# Reviewing a minibinder against Paenibacillus ModD

The target is the putative pyrophosphorylase ModD from Paenibacillus: MIYISDEAIDRMIGEDVPYVDLTTWALDIGEKPGTIEYFSREAAVLCGTEEVLRMFAKLGVTPVFSLPSGTKVEPGQIYLSGKGTARSLHMAWKVTQNLLECCSGIATKTRRIVDKVKSVNPNVSVVSTRKSFPGTKAMSVKAILCGGAAPHRLGLSETVLVFKEHASFCGGPDAFVERISELKSKVPEKKLVVETDSIEYGLRLCRAGVDCLQFDKLPPDVLLAGSAELRAANPNVVLLAAGGIDEHNAEAYAASGVDVLVTTSLFFAKPLDMSVRLLPDGE

The starting design is a 64-residue minibinder: SFPERLLELAEAYRDGLISAFEFHALSLKALEESGDEDAEEYMEAILEAYDRGDLEAYRRRYVR

The predicted pose of the binder on its target:
């Protein structure tokens, strides 16, 4: 689905178990054989089982059973298991559980929001922002993909996205409009996206040849009325709504005439209750 | 308060006291407990401040 480096896997492990599991060592149980089983207490869309298998390989846990990321599971359903020594299982336990809970939480919330949006208008897409928790970007992107959304952009170099903070260095919004033709000539293979909070300014941008308009914090009824005018001015324009969109208002925005909903709320999912059992073998 | 708790968690992550997923989990636990209508606004603000390396700007704006 996406590339996760071995360095990232090593970093996740090292954040929890950088040296030795002191408790397992002190109890002298490290060589005892056991089983680890993962199940969810909630209905969930899985994310991160492949990364857990990579952690297993590094920590000496032999996988027994695994369902892929993107799979929907029911409460009580075992979706991942492995065998190893108590040392290996205890090293794997918390880091793998935290990853699965957080990432599956994002995936499950994302699926819920996407389903709500698609129920209103199947042609509207849901995309995330770049405001994921630090150190989790790759897994957070995987999680929204598992939930049926996509990233808006992954970094500054990927798209031309102009905010008022850029336009101010061009001499302000009026001066910026005059530079659109020049900008399009400079990077003709890229879509030019401009953020604004004004339908009127959006019309000027459409006439000047902007490819995409991202509307910041405009109400759905304002967007609905404005979208008809904007598409009349530029039939090929892509309209995006952003700012304050969450699962409570996503359906209203899906009905607002825009093509894309941009939301950070996908990342603000509480970890799901995805339980783990460690059992000694022969018990 | 919720804005203060977020700052404490961001500082703990910056200082290596908690992992990235612990930062996520503890932040969302605090969000749930807060009941604050503006909670996601504070979440966006703390993450932006962290990315810029300027948690003090967040402190000045959102913490008493």
């Amino acid at each position: 689905m996406i590339y996760i480096s071995d360095e990232a896997i090593d970093r996740m492990i090292g954040e929890d178990v950088p040296y030795v599991d002191l408790t397992t060592w002190a109890l002298d149980i490290g060589e005892k054989p056991g089983t680890i089983e993962y199940f969810s207490r909630e209905a969930a869309v899985l994310c991160g089982t492949e990364e857990v298998l990579r952690m297993f390989a590094k920590l000496g846990v032999t996988p027994v059973f695994s369902l892929p990321s993107g799979t929907k599971v029911e409460p009580g359903q075992i979706y991942l298991s492995g065998k190893g020594t108590a040392r290996s299982l205890h090293m794997a336990w918390k880091v793998t559980q935290n990853l699965l809970e957080c990432c599956s939480g994002i995936a499950t919330k994302t699926r819920r929001i996407v389903d709500k949006v698609k129920s209103v208008n199947p042609n509207v897409s849901v995309v995330s922002t770049r405001k994921s928790f630090p150190g989790t970007k790759a897994m957070s992107v995987k999680a929204i993909l598992c939930g049926g959304a996509a990233p808006h952009r992954l970094g500054l170099s990927e798209t031309v996205l102009v905010f008022k903070e850029h336009a101010s260095f061009c001499g302000g919004p009026d001066a910026f409009v005059e530079r659109i033709s020049e900008l399009k000539s400079k990077v003709p293979e890229k879509k030019l996206v401009v953020e604004t909070d004004s339908i009127e300014y959006g019309l000027r941008l459409c006439r000047a040849g902007v490819d995409c308009l991202q509307f910041d914090k405009l109400p759905p009824d304002v967007l609905l009325a404005g979208s008809a005018e904007l598409r009349a001015a530029n039939p090929n324009v892509v309209l995006l709504a952003a700012g304050g969109i969450d699962e409570h208002n996503a359906e209203a925005y899906a009905a607002s005439g825009v093509d894309v909903l941009v939301t950070t709320s996908l990342f603000f999912a509480k970890p799901l209750d995805m339980s783990v059992r460690l059992l000694p073998d022969g018990e | 308060s919720f804005p203060e708790r977020l700052l404490e968690l961001a500082e703990a992550y910056r200082d290596g006291l908690i992992s990235a997923f612990e930062f996520h989990a503890l932040s969302l636990k605090a969000l749930e407990e807060s009941g604050d209508e503006d909670a996601e606004e504070y979440m966006e603000a703390i993450l932006e401040a962290y990315d810029r390396g300027d948690l003090e700007a967040y402190r000045r704006r959102y913490v008493r």

The site includes the target's loop from Arg130 to Thr136, its stretch from Thr264 to Pro271, and a helical patch around Leu99 and Cys102. The binder meets it mainly with helices 2 and 3. All structures and binding effects here are computed, so they are presumably reasonable guesses, but none is a measurement.

## 1. Ala20 to Lys, Glu22 to Leu, Glu44 to Lys

The binder's Ala20 rests on target Gly135 and hydrogen-bonds to Glu15 through its backbone. Binder Glu22 lies near the target's like-charged Asp16, while binder Glu44 salt-bridges to target Lys131 and touches Thr264 and Phe268. As a result of these mutations, predicted affinity decreases sharply.

The mutant cannot be placed reliably. Lys44 would face another positive charge and Lys20 may be crowded, but the effects cannot be separated.

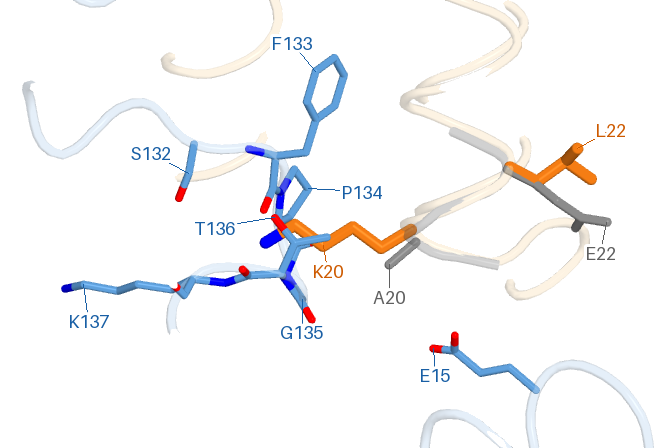
Ala20 to Lys and Glu22 to Leu, overlaid on the earlier pose near Glu15 and Gly135, with old side chains gray, new ones orange and target residues blue. Only one of the repeated predictions is pictured each time, with dashes for its possible hydrogen bonds; the description keeps to bonds found in a majority of the models.

## 2. Glu44 to Asp

This mutation shortens the binder acid that lies against target Lys131, Thr264 and Phe268. With Asp44, the binder's modelled hold on the target loosens.

Aspartate only grazes those residues, the salt bridge is gone, and binder Glu40 loses its hydrogen bond to target Ser265. Charge alone seems insufficient without glutamate's reach.

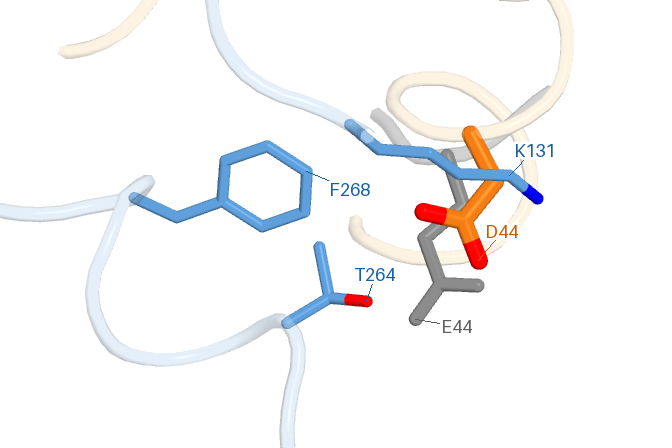
Glu44 to Asp, with target Lys131, Thr264 and Phe268.

## 3. Phe2 to Leu, Glu32 to Asp, Asp51 to Tyr

Binder Phe2 and Asp51 have no lasting target contacts, while Glu32 salt-bridges to target Lys270. With the starting design as the baseline, these mutations raise predicted affinity. All three are carried forward.

Leu2 stays out of the interface and Asp32 keeps the bridge. Tyr51 lies against target Lys131 and Pro134 and hydrogen-bonds to the Ser132 backbone. Binder Glu44 gains a hydrogen bond to target Thr264, binder Glu48 pairs with Lys131, and binder Glu22 no longer sits close to Asp16. The tyrosine is a plausible contributor, but no mutant isolates it.

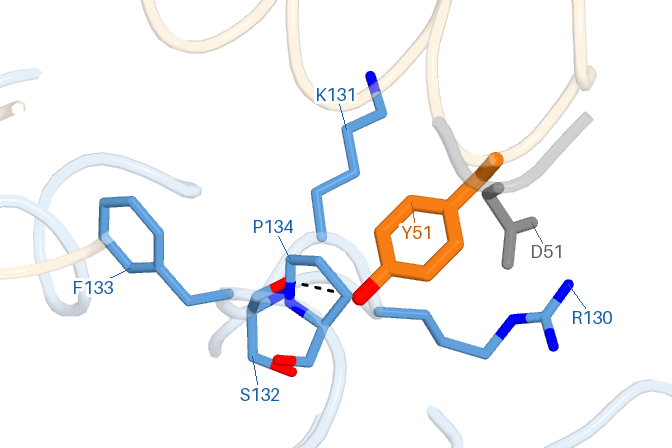
Asp51 to Tyr, beside the target loop from Arg130 to Pro134.

## 4. Tyr13 to Ala, Glu44 to Asn, Leu47 to Met

Binder Tyr13 touches target Pro134 and hydrogen-bonds to its backbone. Glu44 engages the target's Lys131, Thr264 and Phe268, and Leu47 covers its Phe133 and Phe268. The way I see it, this combination is a large predicted loss for binding.

No dependable pose emerges. Removing both a hydrogen-bonding ring and a paired charge may be too much, though each mutation's share is unknown.

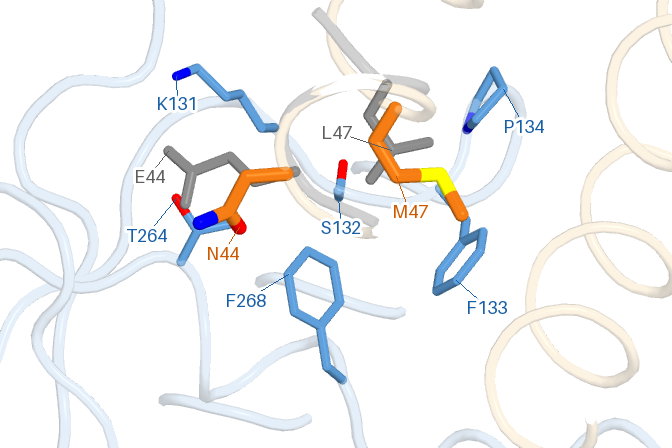
Leu47 to Met and Glu44 to Asn, overlaid on the earlier pose near target Lys131, Phe133 and Phe268.

## 5. Leu28 to Met

Binder Leu28 nestles against target Phe133, Phe268, Ala269 and Lys270. Note on Leu28 to Met: computed binding goes up, and this mutant becomes the best design so far.

Methionine keeps those neighbours and also reaches target Pro271. Its longer, unbranched chain probably follows this largely nonpolar surface more closely.

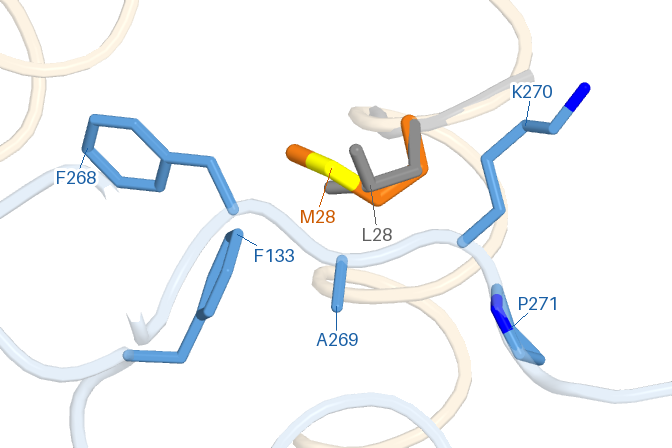
Leu28 to Met, with target Phe133 and Phe268 through Pro271.

## 6. Glu40 to Ile

Binder Glu40 salt-bridges to target Lys109, hydrogen-bonds to Ser265 and touches Phe268, but also sits near the negative Asp246. Once it becomes Ile, the binder is expected to grip more loosely than the best design so far.

Only the Phe268 contact remains, and binder Glu44 also loses its links to Lys131 and Thr264. These polar interactions apparently outweigh any relief from repulsion.

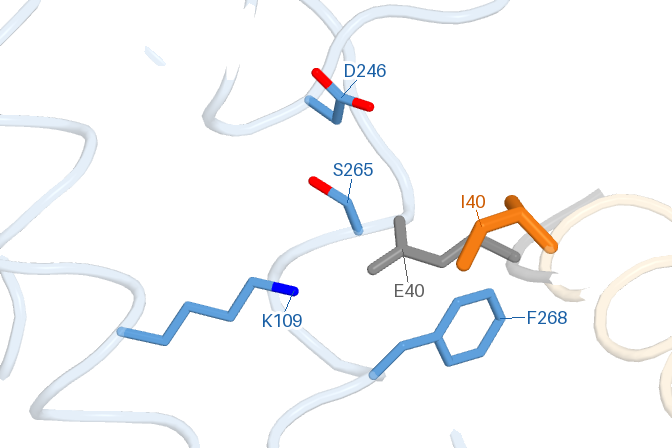
Glu40 to Ile, with target Lys109, Asp246, Ser265 and Phe268.

## 7. His24 to Met, Met28 to Asn, Lys29 to Arg

Binder His24 touches target Cys102, Ile106 and Phe133 and hydrogen-bonds to the Ala269 backbone. Met28 spans the target from Phe133 to Pro271, and Lys29 has no stable partner. As a result of these mutations, predicted affinity holds about level, and they are not retained.

Met24 gives up the hydrogen bond but adds target Thr136. Asn28 covers less surface but hydrogen-bonds to the backbone of target Phe267 and Ala269. Arg29 pairs with target Glu101 and touches Pro271. Gains and losses may cancel.

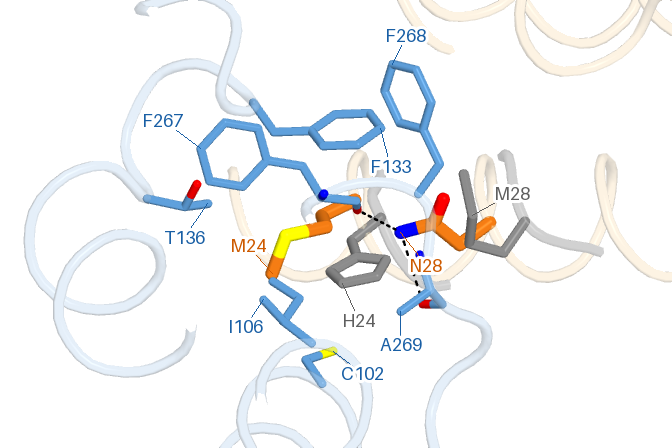
Met28 to Asn and His24 to Met, with target Cys102, Ile106, Phe133, Phe267 and Ala269.

## 8. Phe23 to Tyr

Binder Phe23 lies against target Phe133 and Pro134. With Tyr23, the binder's modelled hold is essentially unchanged, so Phe stays.

The ring keeps the same neighbours, and the added hydroxyl finds no hydrogen bond on the target, which probably explains the tie.

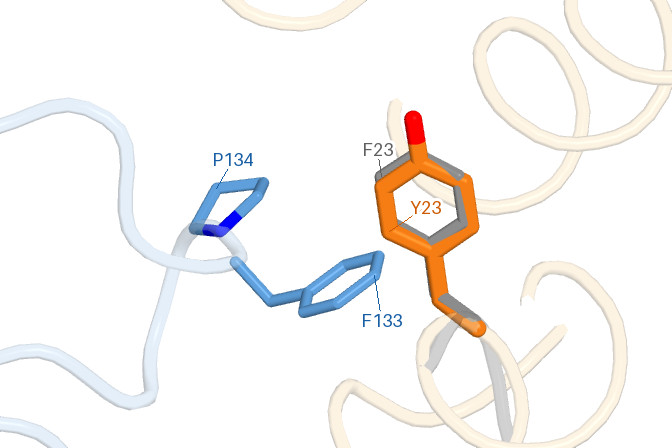
Phe23 to Tyr, with target Phe133 and Pro134.

## 9. Lys29 to Arg

Binder Lys29, which makes no regular target contact, now changes alone. Against the best design so far, Arg29 keeps predicted affinity near baseline and is not adopted.

It finds no steady partner either. The Glu101 bridge in mutant 7 therefore seems to depend on the accompanying mutations.

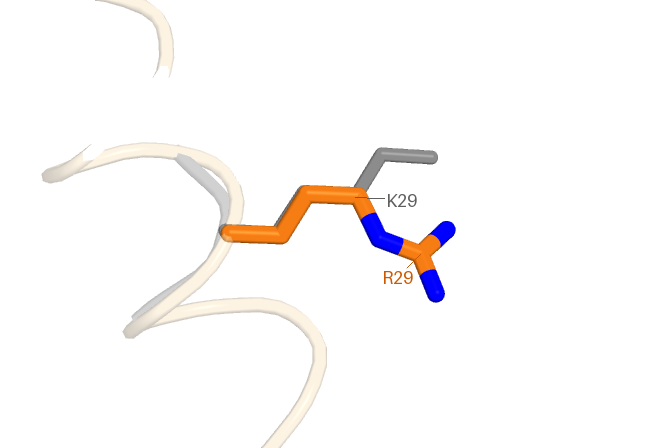
Lys29 to Arg, with no target residue near enough to be drawn.

## 10. Glu48 to Asp

Binder Glu48 leans on target Lys131 and forms a salt bridge with it. As I read the prediction, shortening it to Asp is a non-event for binding, and Glu remains.

Aspartate preserves both interactions. Unlike position 44, this position appears close enough to the lysine for either acid.

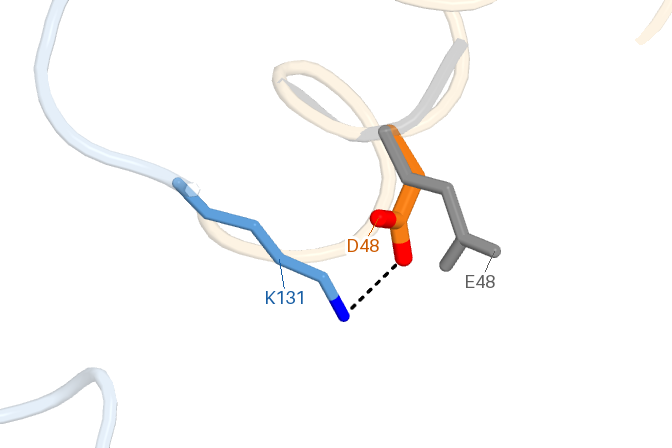
Glu48 to Asp, with target Lys131.

## 11. Ala20 to Asn, His24 to Val, Leu47 to Tyr

Binder Ala20 sits on target Gly135. His24 contacts the target's Cys102, Ile106, Phe133 and Ala269, and Leu47 meets its Phe133 and Phe268. Note on this combination: computed binding goes down steeply.

The mutant's position on the target is uncertain. Larger residues at 20 and 47 could crowd the interface, and valine could underfill position 24, but none can be singled out.

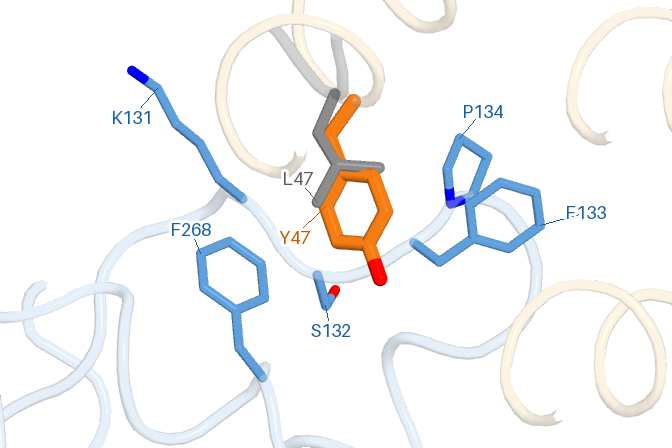
Leu47 to Tyr, with target Lys131 through Pro134 and Phe268.

## 12. His24 to Leu

Binder His24 combines packing against target Cys102, Ile106 and Phe133 with a hydrogen bond to the Ala269 backbone. Once it becomes Leu, the binder is expected to grip about as tightly as the best design so far, which keeps His.

Leucine loses Ile106 and the hydrogen bond but gains Pro271. Binder Phe21 also trades target Asn98 for Cys103, Thr136 and Met139. The new packing seems to compensate.

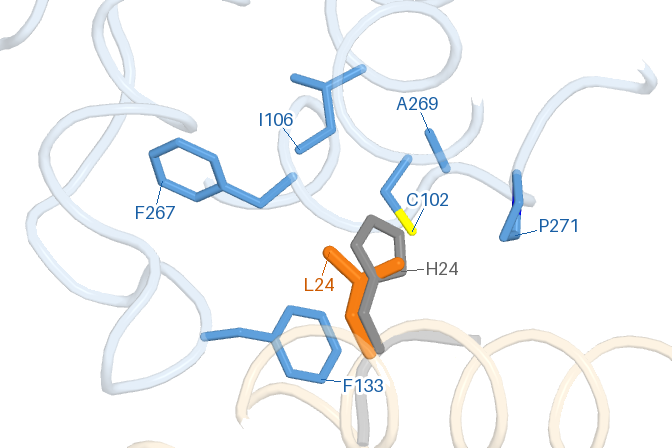
His24 to Leu, with target Cys102, Ile106, Phe133, Ala269 and Pro271.

## 13. Tyr50 to Ile

Binder Tyr50 rests against target Pro134. As a result of the mutation to Ile, predicted affinity decreases.

Isoleucine still touches the proline, while binder Ser27 loses contact with target Phe133. The contacts explain little here, though a flat ring may cover proline better than a branched chain does.

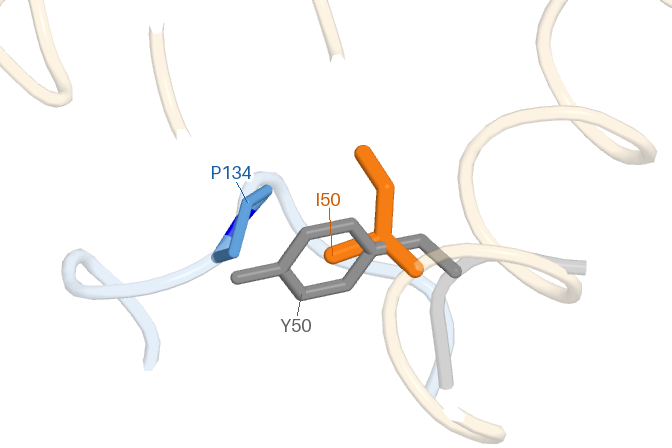
Tyr50 to Ile, with target Pro134.

## 14. Met43 to Trp

Binder Met43 fits against target Phe133 and Phe268. With Trp43, the binder's modelled hold loosens greatly.

Tryptophan adds contacts with target Thr264 and Phe267. However, binder Glu40 loses its links to target Lys109 and Ser265, and binder Tyr13 loses its hydrogen bond to Pro134. The bulky ring probably pushes the surrounding interface out of register.

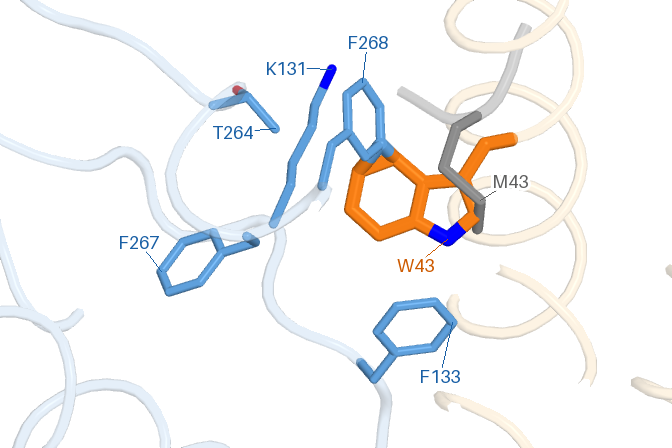
Met43 to Trp, with target Phe133, Thr264, Phe267 and Phe268.

## 15. Met28 to Arg

Binder Met28 lies along target Phe133 and Phe268 through Pro271. Relative to the best design so far, Arg28 lowers predicted affinity drastically.

No trustworthy pose is found. Small, neutral Asn was tolerated here in mutant 7, so the likely problem is a large positive group among nonpolar residues and beside target Lys270, rather than polarity itself.

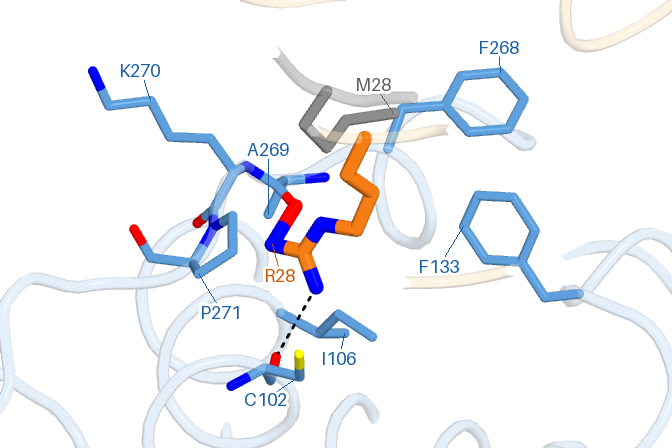
Met28 to Arg, with target Phe133 and Phe268 through Pro271.

## 16. Met43 to Arg

This mutation puts a charge where binder Met43 meets target Phe133 and Phe268. The way I see it, Arg43 is a large predicted loss for binding.

The mutant has no well-defined placement. Burying a charge is costly, and together with the tryptophan result, this suggests a snug, nonpolar space.

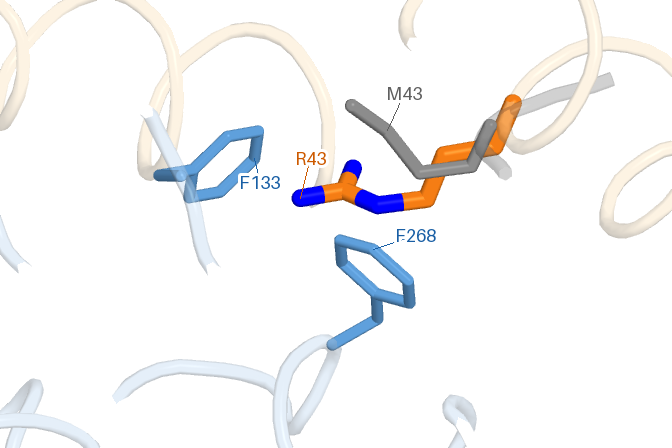
Met43 to Arg, with target Phe133 and Phe268.

## What the predictions favor

The best design overall is mutant 5, carrying Phe2 to Leu, Leu28 to Met, Glu32 to Asp and Asp51 to Tyr. It has a confidently modelled interface and is predicted to bind better than the start.

Its sequence is: SLPERLLELAEAYRDGLISAFEFHALSMKALDESGDEDAEEYMEAILEAYYRGDLEAYRRRYVR

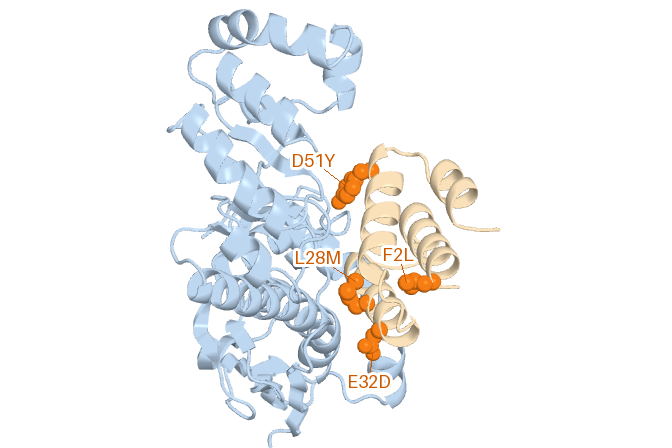
The final complex, with the target pale blue, the binder pale orange and side chains that differ from the start as orange spheres.

The predictions favor nonpolar cover for target Phe133 and Phe268, supplied by binder Met28, Met43 and Leu47. Target Pro134 is surrounded by the binder's aromatic Tyr13, Phe23, Tyr50 and Tyr51, with Tyr13 and Tyr51 also hydrogen-bonding to that loop's backbone. Binder Phe21 fills the patch around target Met12, Leu99 and Cys102, though it is never varied.

Around this core, binder acids meet the target's lysines: Glu40 with Lys109, Glu44 and Glu48 with Lys131, and Asp32 with Lys270. Position 44 favors glutamate's length, whereas 48 takes either acid. Position 23 accepts Phe or Tyr, 24 accepts His or Leu, and 29 accepts Lys or Arg.

The predictions argue against Arg at 28 or 43, extra bulk at 43, Ile in place of Glu40 or Tyr50, and a shorter acid at 44. Mutations at 13, 20, 22 and 47 appear only in combinations with large predicted losses, so they warrant caution, although their individual effects remain unknown.